# Designing a minibinder against a Vibrionaceae acetyltransferase

The binder covers a surface where several strands meet a helix, bordered by loops and the start of the target chain. This surface belongs to a ribosomal-protein-alanine N-acetyltransferase from Vibrionaceae, shown here as a sequence that may represent a single domain.

Target: MQINLRKATESDMDFLFELRDLTMRKYLEQVGMPTSRENYEARIRYQFDCAQIIEFSGKRIGLLKATYSPEENIWKLVQIQIHPDYQGRGIGERIIKNLLGVVKETNATVQLSVIKSNPAQQLYSKLGFIRADELEQEFIMICKP

Starting design: DDDDDEEIRRLTRLLQTLFFMLAWLEANDDDDDDEKKRKKRALKERIKKIIKYLQKKIKRRRRR

Backbone model:
């Protein structure tokens, strides 16, 4: 299995729109969050400098977006999305485990938010994340590995 | 001042790039032979050292 990460560019936008629609629409609708093209674009472009395309054998399969806040020594896992055709193979779990290993070496914390209806919460809990706060539509989860 | 703030942003982006490189190296270990694993381990250790250096450099500039 060969996975590659590369910096996202403007040529990836159509892929990222489709990816968000395939991976997030159901959960966004269940909690009443917007699904218009304008809202998708705003979310995709948010901190786009920190966006990495996940490739499997040269094919685009996902998005990883994470950012570091030096003030708090916190990594924020902003987005991790895997195309449905590649889900169920442990790819997302492997990527998060690797991020946790790097965060441990720098004595940092990882933070993420997850939509309350999204079953990814179960994966994050399995990996050692705990609920730290609750927003109207999302949970904030943290892990200090 | 404005120059320090811009430099802190630049260093933070570099640190984030190195962080992603480490994550990528860890994601592809399972299929490698022993020689590739040894080379990746050495590269990971070098990247970790650079990350620690950048964290210290960012911290010093924020104090100013």
């Amino acid at each position: 299995m060969q996975i590659n990460l590369r910096k996202a560019t403007e040529s990836d936008m159509d892929f990222l729109f489709e990816l968000r629609d395939l991976t997030m629409r159901k959960y966004l609708e269940q909690v009443g969050m917007p699904t218009s093209r304008e809202n998708y674009e705003a979310r995709i472009r948010y901190q786009f400098d920190c966006a990495q395309i996940i490739e499997f054998s040269g094919k685009r399969i996902g998005l990883l977006k994470a950012t570091y806040s030096p003030e708090e020594n916190i990594w924020k896992l902003v987005q991790i999305q895997i195309h449905p055709d590649y889900q169920g193979r442990g790819i997302g779990e492997r990527i998060i485990k690797n991020l946790l290993g790097v965060v441990k070496e720098t004595n940092a914390t990882v933070q993420l938010s997850v939509i309350k209806s999204n079953p990814a919460q179960q994966l994050y809990s399995k990996l050692g994340f705990i609920r730290a706060d609750e927003l109207e539509q999302e949970f904030i989860m943290i892990c200090k590995p | 001042d404005d120059d320090d703030d811009e430099e802190i942003r630049r260093l933070t982006r570099l640190l984030q790039t190195l962080f992603f490189m480490l994550a990528w190296l860890e994601a592809n270990d399972d299929d490698d032979d022993d020689e590739k694993k040894r080379k990746k381990r050495a590269l990971k250790e070098r990247i970790k050292k650079i990350i620690k250096y950048l964290q210290k450099k960012i911290k010093r500039r924020r104090r100013r």

The binder has 64 residues and reaches the target with two helices and the loop between them. Each trial makes substitutions in the best binder so far, the incumbent, and is compared with it. All structures and outcomes here are computed predictions, not measurements.

## Trial 1: p.Thr12Val and p.Phe19Leu

Together, p.Thr12Val and p.Phe19Leu are expected to leave affinity about the same. Both sit in the first helix. Val12 rests against target Tyr68 and Pro70, which threonine only grazes. Leu19 keeps phenylalanine's contacts with target Trp75, Leu99 and Val102 but misses Val103. Gains and losses may cancel, and the starting design remains the incumbent.

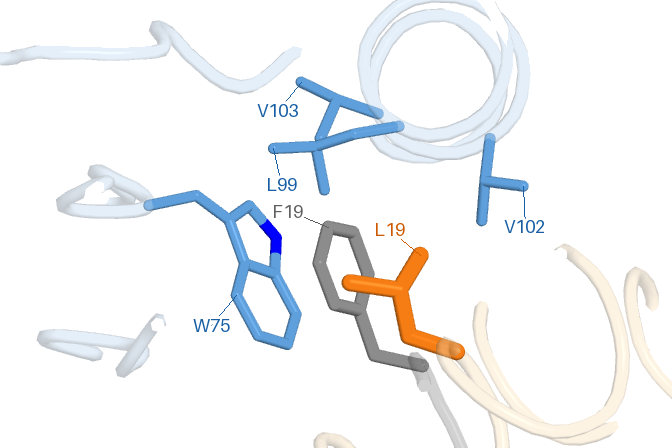
Binder p.Phe19Leu is shown beside target Trp75, Leu99, Val102 and Val103, with the old side chain gray, the new one orange and target residues blue. In every panel, a dashed line is a polar contact in that particular model; a bond that most other predictions lack is treated as absent in the text.

## Trial 2: p.Phe20Val and p.Asp30Thr

Combining p.Phe20Val with p.Asp30Thr is expected to reduce affinity. In the incumbent, Phe20 lies on the strand residues Gln52, Leu64 and Ala66 of the target, while Asp30, in the binder's loop, forms a salt bridge with target Arg94. The variant cannot be placed reliably, so blaming either the lost ring or the lost charge is conjecture.

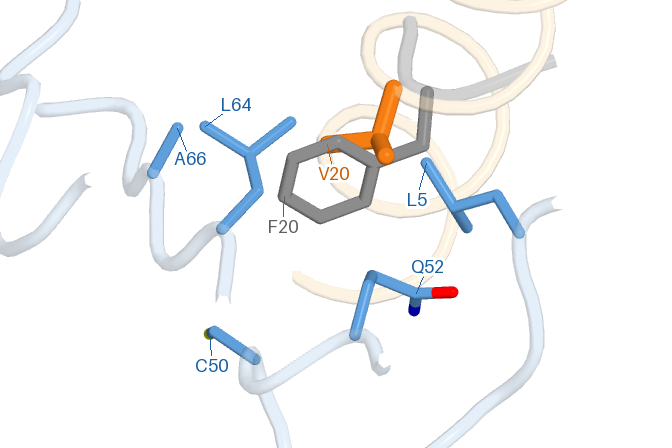
Binder p.Phe20Val is shown with target Leu5, Cys50, Gln52, Leu64 and Ala66.

## Trial 3: p.Gln16Leu and p.Phe19Trp

With p.Gln16Leu and p.Phe19Trp, affinity is expected to fall. Binder Gln16 hydrogen-bonds to target Thr67 and the Tyr68 backbone, which a leucine side chain cannot do. Tryptophan may also crowd the space Phe19 occupies between target Trp75 and Val102. With no dependable model of this complex, both ideas remain untested.

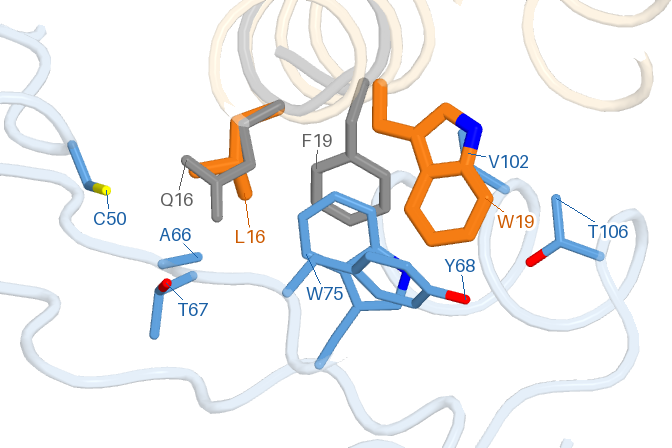
Binder p.Gln16Leu and p.Phe19Trp are laid onto the incumbent's pose near target Thr67, Tyr68, Trp75 and Val102.

## Trial 4: p.Phe20Leu and p.Ala23Ser

The pair p.Phe20Leu and p.Ala23Ser is expected to reduce affinity. Leucine removes the flat ring that covers the target's strands. Serine brings a hydroxyl to where Ala23 brushes target Leu5, Asn98, Leu99 and Val102, a mostly nonpolar neighborhood. Either could be costly, but the variant's placement is too uncertain to tell.

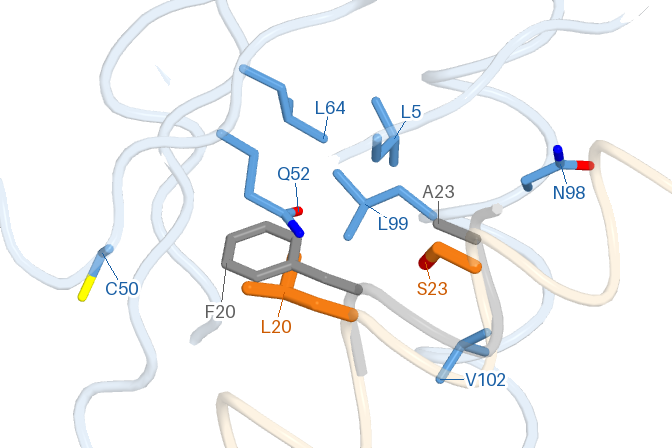
Binder p.Phe20Leu and p.Ala23Ser are shown with target Leu5, Gln52, Leu64, Asn98, Leu99 and Val102.

## Trial 5: p.Trp24Val

On its own, p.Trp24Val is expected to enhance affinity greatly. Binder Trp24 touches target Asn4 and Leu5 and hydrogen-bonds to Asn4 and the Ile3 backbone; valine keeps only the Leu5 contact. Elsewhere, binder Lys44 gains a salt bridge to target Glu105, and Leu54 and Ile58 reach target Pro70 and Glu71, while Asp30 loses target Arg94.

The local contacts do not explain the gain. Perhaps removing the bulky indole lets both helices seat better. This variant becomes the incumbent.

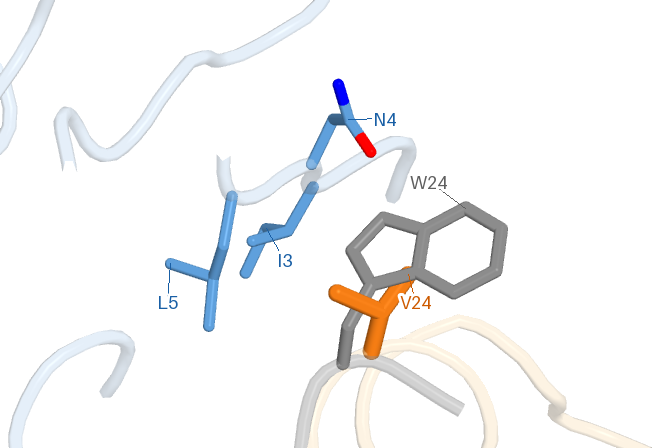
Binder p.Trp24Val is shown with target Ile3, Asn4 and Leu5.

## Trial 6: p.Phe19Met and p.Arg62Glu

Lower affinity is expected from p.Phe19Met with p.Arg62Glu. Met19 retains target Trp75, Val102 and Val103 but loses Leu99. At the end of the second helix, Arg62 hydrogen-bonds to the backbone of target Glu71, whereas Glu62 finds no lasting partner. Repulsion between the glutamates is plausible, though the substitutions cannot be separated.

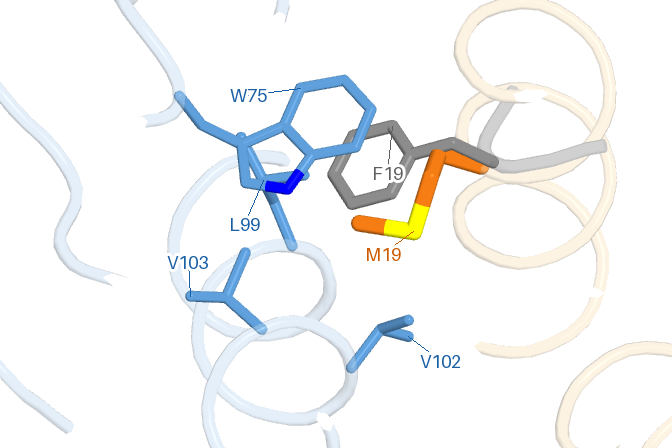
Binder p.Phe19Met is shown with target Trp75, Leu99, Val102 and Val103.

## Trial 7: p.Gln16Ile

By itself, p.Gln16Ile is expected to leave affinity essentially unchanged. Isoleucine preserves contact with target Thr67 and Trp75 but gives up the hydrogen bond to the Tyr68 backbone. Binder Ala27 also loses its backbone bond to target Arg94. Position 16 apparently can do without a polar side chain. The incumbent keeps glutamine.

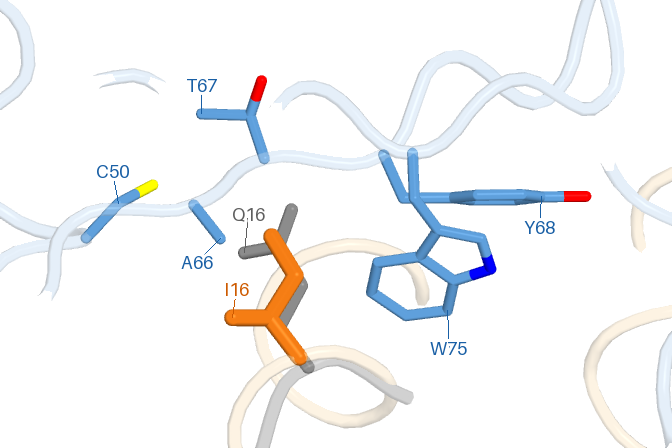
Binder p.Gln16Ile is shown with target Cys50, Ala66, Thr67, Tyr68 and Trp75.

## Trial 8: p.Phe20Val and p.Glu26Asp

Pairing p.Phe20Val with p.Glu26Asp is expected to reduce affinity. Both shorten first-helix side chains. Val20 still reaches target Leu5, Gln52 and Leu64 but not Ala66, and Asp26 nearly loses the contact glutamate makes with target Asn98. Thinner packing may be responsible, as may the weaker helix-forming tendency of both new residues.

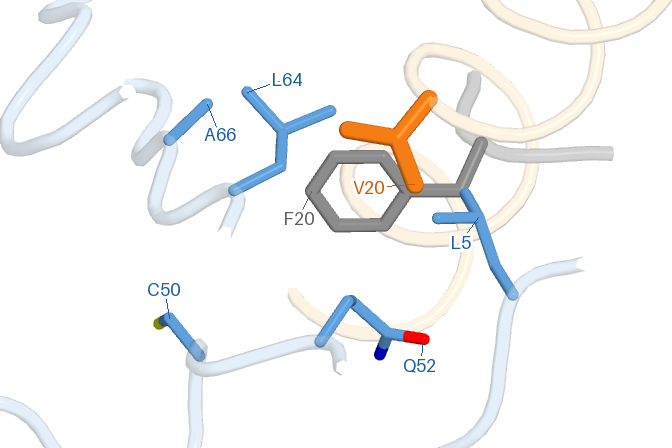
Binder p.Phe20Val is shown among target Leu5, Cys50, Gln52, Leu64 and Ala66.

## Trial 9: p.Phe20Gly and p.Arg61Glu

Introducing p.Phe20Gly and p.Arg61Glu is expected to reduce affinity sharply. Of phenylalanine's contacts, glycine retains only a faint touch on target Gln52. Reversing the charge at binder position 61 removes a salt bridge to target Glu71, and the binder adopts a different pose. Every replacement of Phe20 has fared worse, suggesting an anchor, although each came with another substitution.

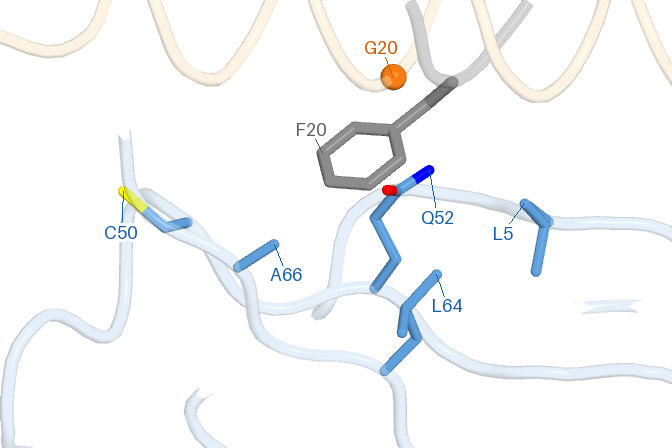
Binder p.Phe20Gly is shown with target Leu5, Cys50, Gln52, Leu64 and Ala66.

## Trial 10: p.Asn28Tyr

The substitution p.Asn28Tyr is expected to reduce affinity greatly. In the binder's loop, Asn28 touches target Ile3 and hydrogen-bonds to its backbone. Tyrosine spreads over target Met1, Ile3 and Phe56 but lacks that bond. Other contacts shift, including loss of the salt bridge from binder Lys44 to target Glu105. The added surface seems a poor exchange for a well-placed amide.

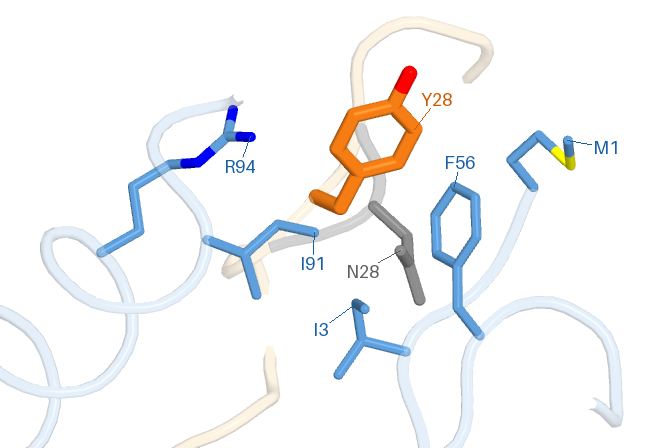
Binder p.Asn28Tyr is shown with target Met1, Ile3, Phe56, Ile91 and Arg94, with the old binder laid onto the new pose.

## Trial 11: p.Leu54His and p.Arg62Thr

For p.Leu54His with p.Arg62Thr, a large drop in affinity is expected. In the incumbent's second helix, Leu54 sits against target Pro70 and Arg62 bonds to the target's Glu71 backbone. Polar histidine may suit the proline ring less well, and threonine has far less reach than arginine. No trustworthy pose emerges to distinguish these possibilities.

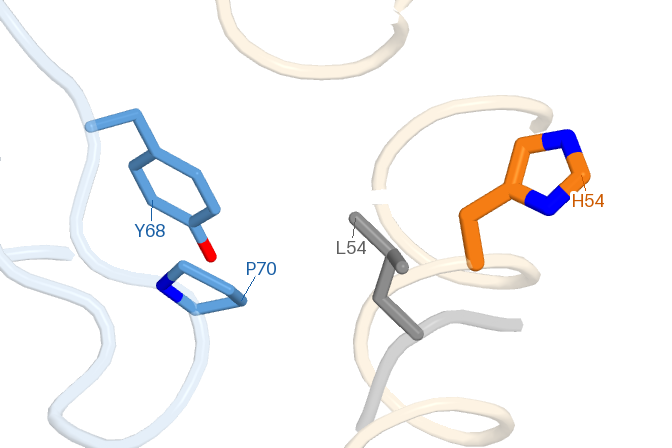
Binder p.Leu54His is laid onto the incumbent's pose beside target Tyr68 and Pro70.

## Trial 12: p.Asn28Ser

Alone, p.Asn28Ser is expected to reduce affinity. Serine loses both the contact and the hydrogen bond with target Ile3 and merely skims target Arg94. Binder Lys44 again loses its salt bridge. Since a smaller and a larger residue both fare worse, asparagine probably offers the length and geometry this stretch of backbone needs.

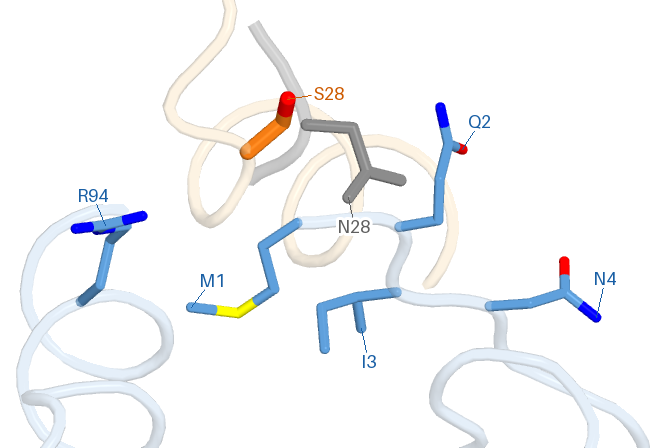
Binder p.Asn28Ser is shown with target Met1, Gln2, Ile3, Asn4 and Arg94.

## Trial 13: p.Ala27Leu and p.Gln55His

Together, p.Ala27Leu and p.Gln55His are expected to enhance affinity. At the end of the first helix, Leu27 keeps alanine's backbone hydrogen bond to target Arg94 and adds side-chain contact with Arg94, Ile95 and Asn98. In the second helix, His55 settles against target Asn73, which the incumbent's glutamine scarcely reaches, and hydrogen-bonds to target Tyr68. Either or both could supply the gain, and both enter the new incumbent.

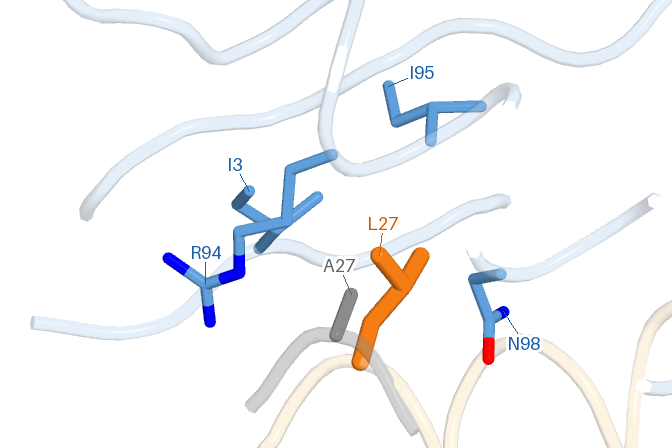
Binder p.Ala27Leu is shown with target Ile3, Arg94, Ile95 and Asn98.

## Trial 14: p.Glu26Lys and p.Ile47Glu

Affinity is expected to decline with p.Glu26Lys and p.Ile47Glu. Glu26 hardly meets target Asn98, whereas Lys26 touches target Val102 and forms a salt bridge with Glu105. Glu47 lies closer against target Thr106 than isoleucine does. However, binder Lys48 loses its own bridge to Glu105, so the new lysine may simply compete for an occupied partner.

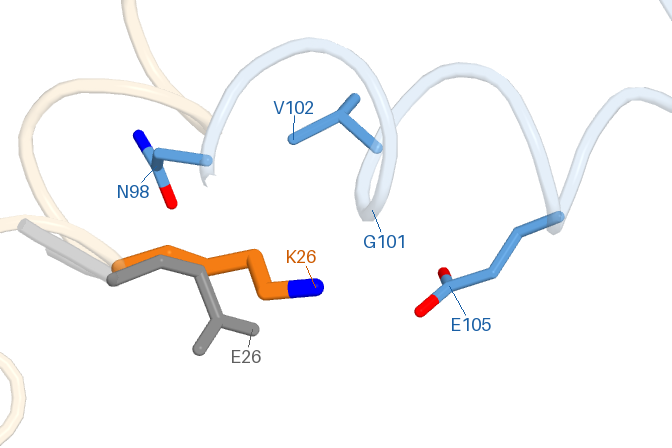
Binder p.Glu26Lys is shown with target Asn98, Gly101, Val102 and Glu105.

## Trial 15: p.Gln16Ile and p.Phe19Val

Combining p.Gln16Ile and p.Phe19Val is expected to make little difference to affinity. Ile16 exchanges the hydrogen bond to the target's Tyr68 backbone for contact with Thr67, while still touching Tyr68 and Trp75. Val19 holds target Trp75 and Val102 but loses Leu99 and Val103. As in trial 1, a smaller branched residue seems tolerable at position 19. Neither substitution is kept.

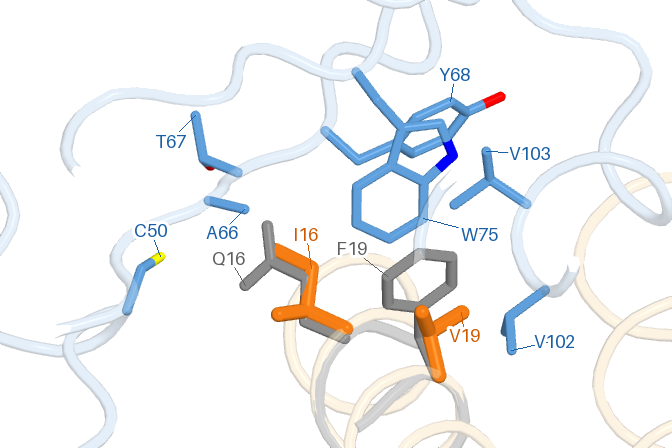
Binder p.Gln16Ile and p.Phe19Val are shown with target Thr67, Tyr68, Trp75, Val102 and Val103.

## Trial 16: p.Arg62Gln

With p.Arg62Gln, affinity is expected to hold steady. Glutamine loses arginine's hydrogen bond to the target's Glu71 backbone and gains nothing in its place. That bond therefore seems dispensable, and its loss alone is unlikely to explain trials 6 and 11. The incumbent retains arginine.

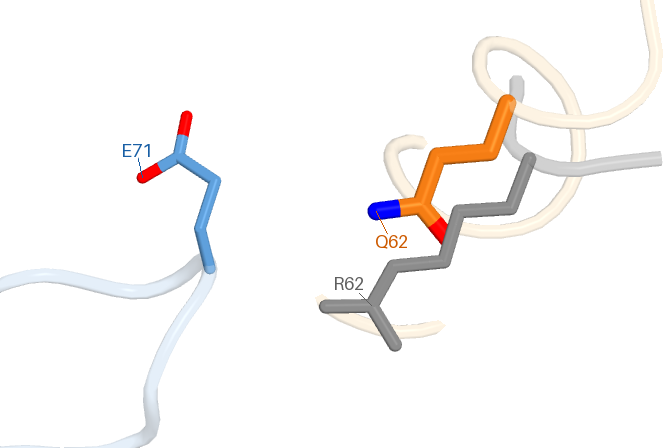
Binder p.Arg62Gln is shown with target Glu71.

## Trial 17: p.Gln16Ile and p.Ala23Leu

The pair p.Gln16Ile and p.Ala23Leu is expected to enhance affinity. Ile16 lies against target Thr67 and Trp75, giving up Tyr68. Leu23 replaces alanine's backbone hydrogen bond to target Asn98 with side-chain contacts to Leu5, Asn98 and Leu99, spanning the target's first strand and helix. Because p.Gln16Ile alone was neutral in an earlier incumbent, leucine is the likelier contributor, though it is never tested singly. Both are carried forward.

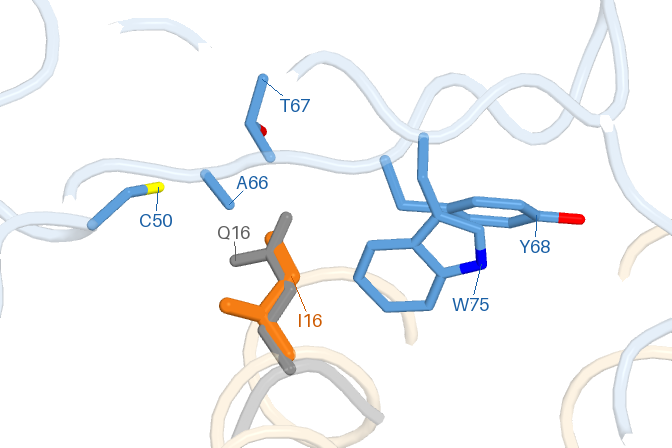
Binder p.Gln16Ile is shown beside target Cys50, Ala66, Thr67, Tyr68 and Trp75.

## Trial 18: p.Thr17Asp and p.Arg62Gln

Adding p.Thr17Asp and p.Arg62Gln is expected to leave affinity much as it is. Binder Thr17 has no stable partner, while Asp17 forms a salt bridge with target Lys7. Gln62 again loses the target's Glu71 backbone. The new bridge apparently adds little, perhaps because water competes for both charges. The incumbent stands.

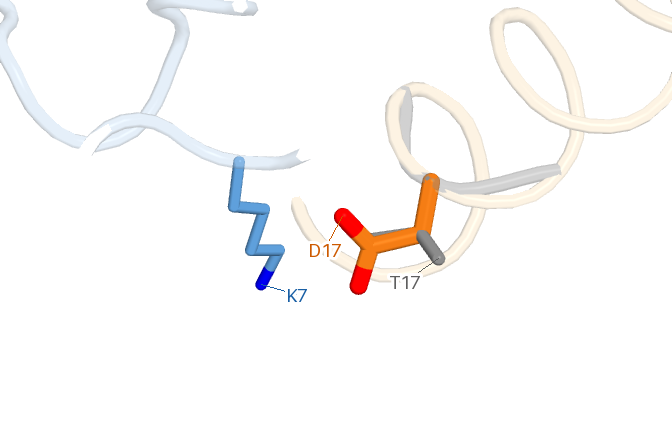
Binder p.Thr17Asp is shown with target Lys7.

## The resulting design

The best design comes from trial 17 and carries p.Gln16Ile, p.Ala23Leu, p.Trp24Val, p.Ala27Leu and p.Gln55His. Its interface is modelled with confidence, and it is expected to bind far more strongly than the starting design.

Final design: DDDDDEEIRRLTRLLITLFFMLLVLELNDDDDDDEKKRKKRALKERIKKIIKYLHKKIKRRRRR

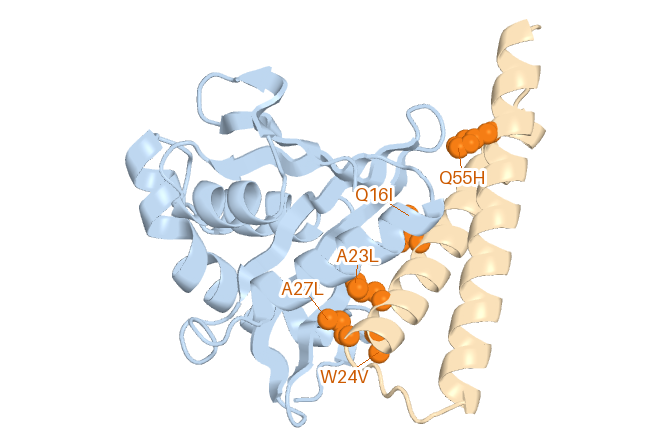
The whole final complex is shown with the target pale blue, the binder pale orange and the side chains that differ from the start as orange spheres.

## What this target wants from a binder

The predictions favor a nonpolar face on the binder's first helix. Phe20 covers target Gln52, Leu64 and Ala66, while Leu15, Ile16 and Phe19 gather around target Trp75. Position 16 accepts glutamine or isoleucine, and position 19 tolerated leucine or valine in paired trials. The best design has leucines at 23 and 27 against the target's helix, and compact valine is strongly preferred to tryptophan at 24.

Around this core, the predictions favor binder Asn28 bonding to the target's Ile3 backbone. The second helix contributes Leu54 and Ile58 against target Pro70, His55 at target Tyr68, Lys44 and Lys48 at target Glu105, and Arg61 at target Glu71, although none of these is tested alone.

The clearest things to avoid are tryptophan at binder position 24 and replacing Asn28. Paired trials also argue against shrinking Phe20, introducing histidine at 54, placing acidic residues near target Glu71, or adding a competing lysine near target Glu105.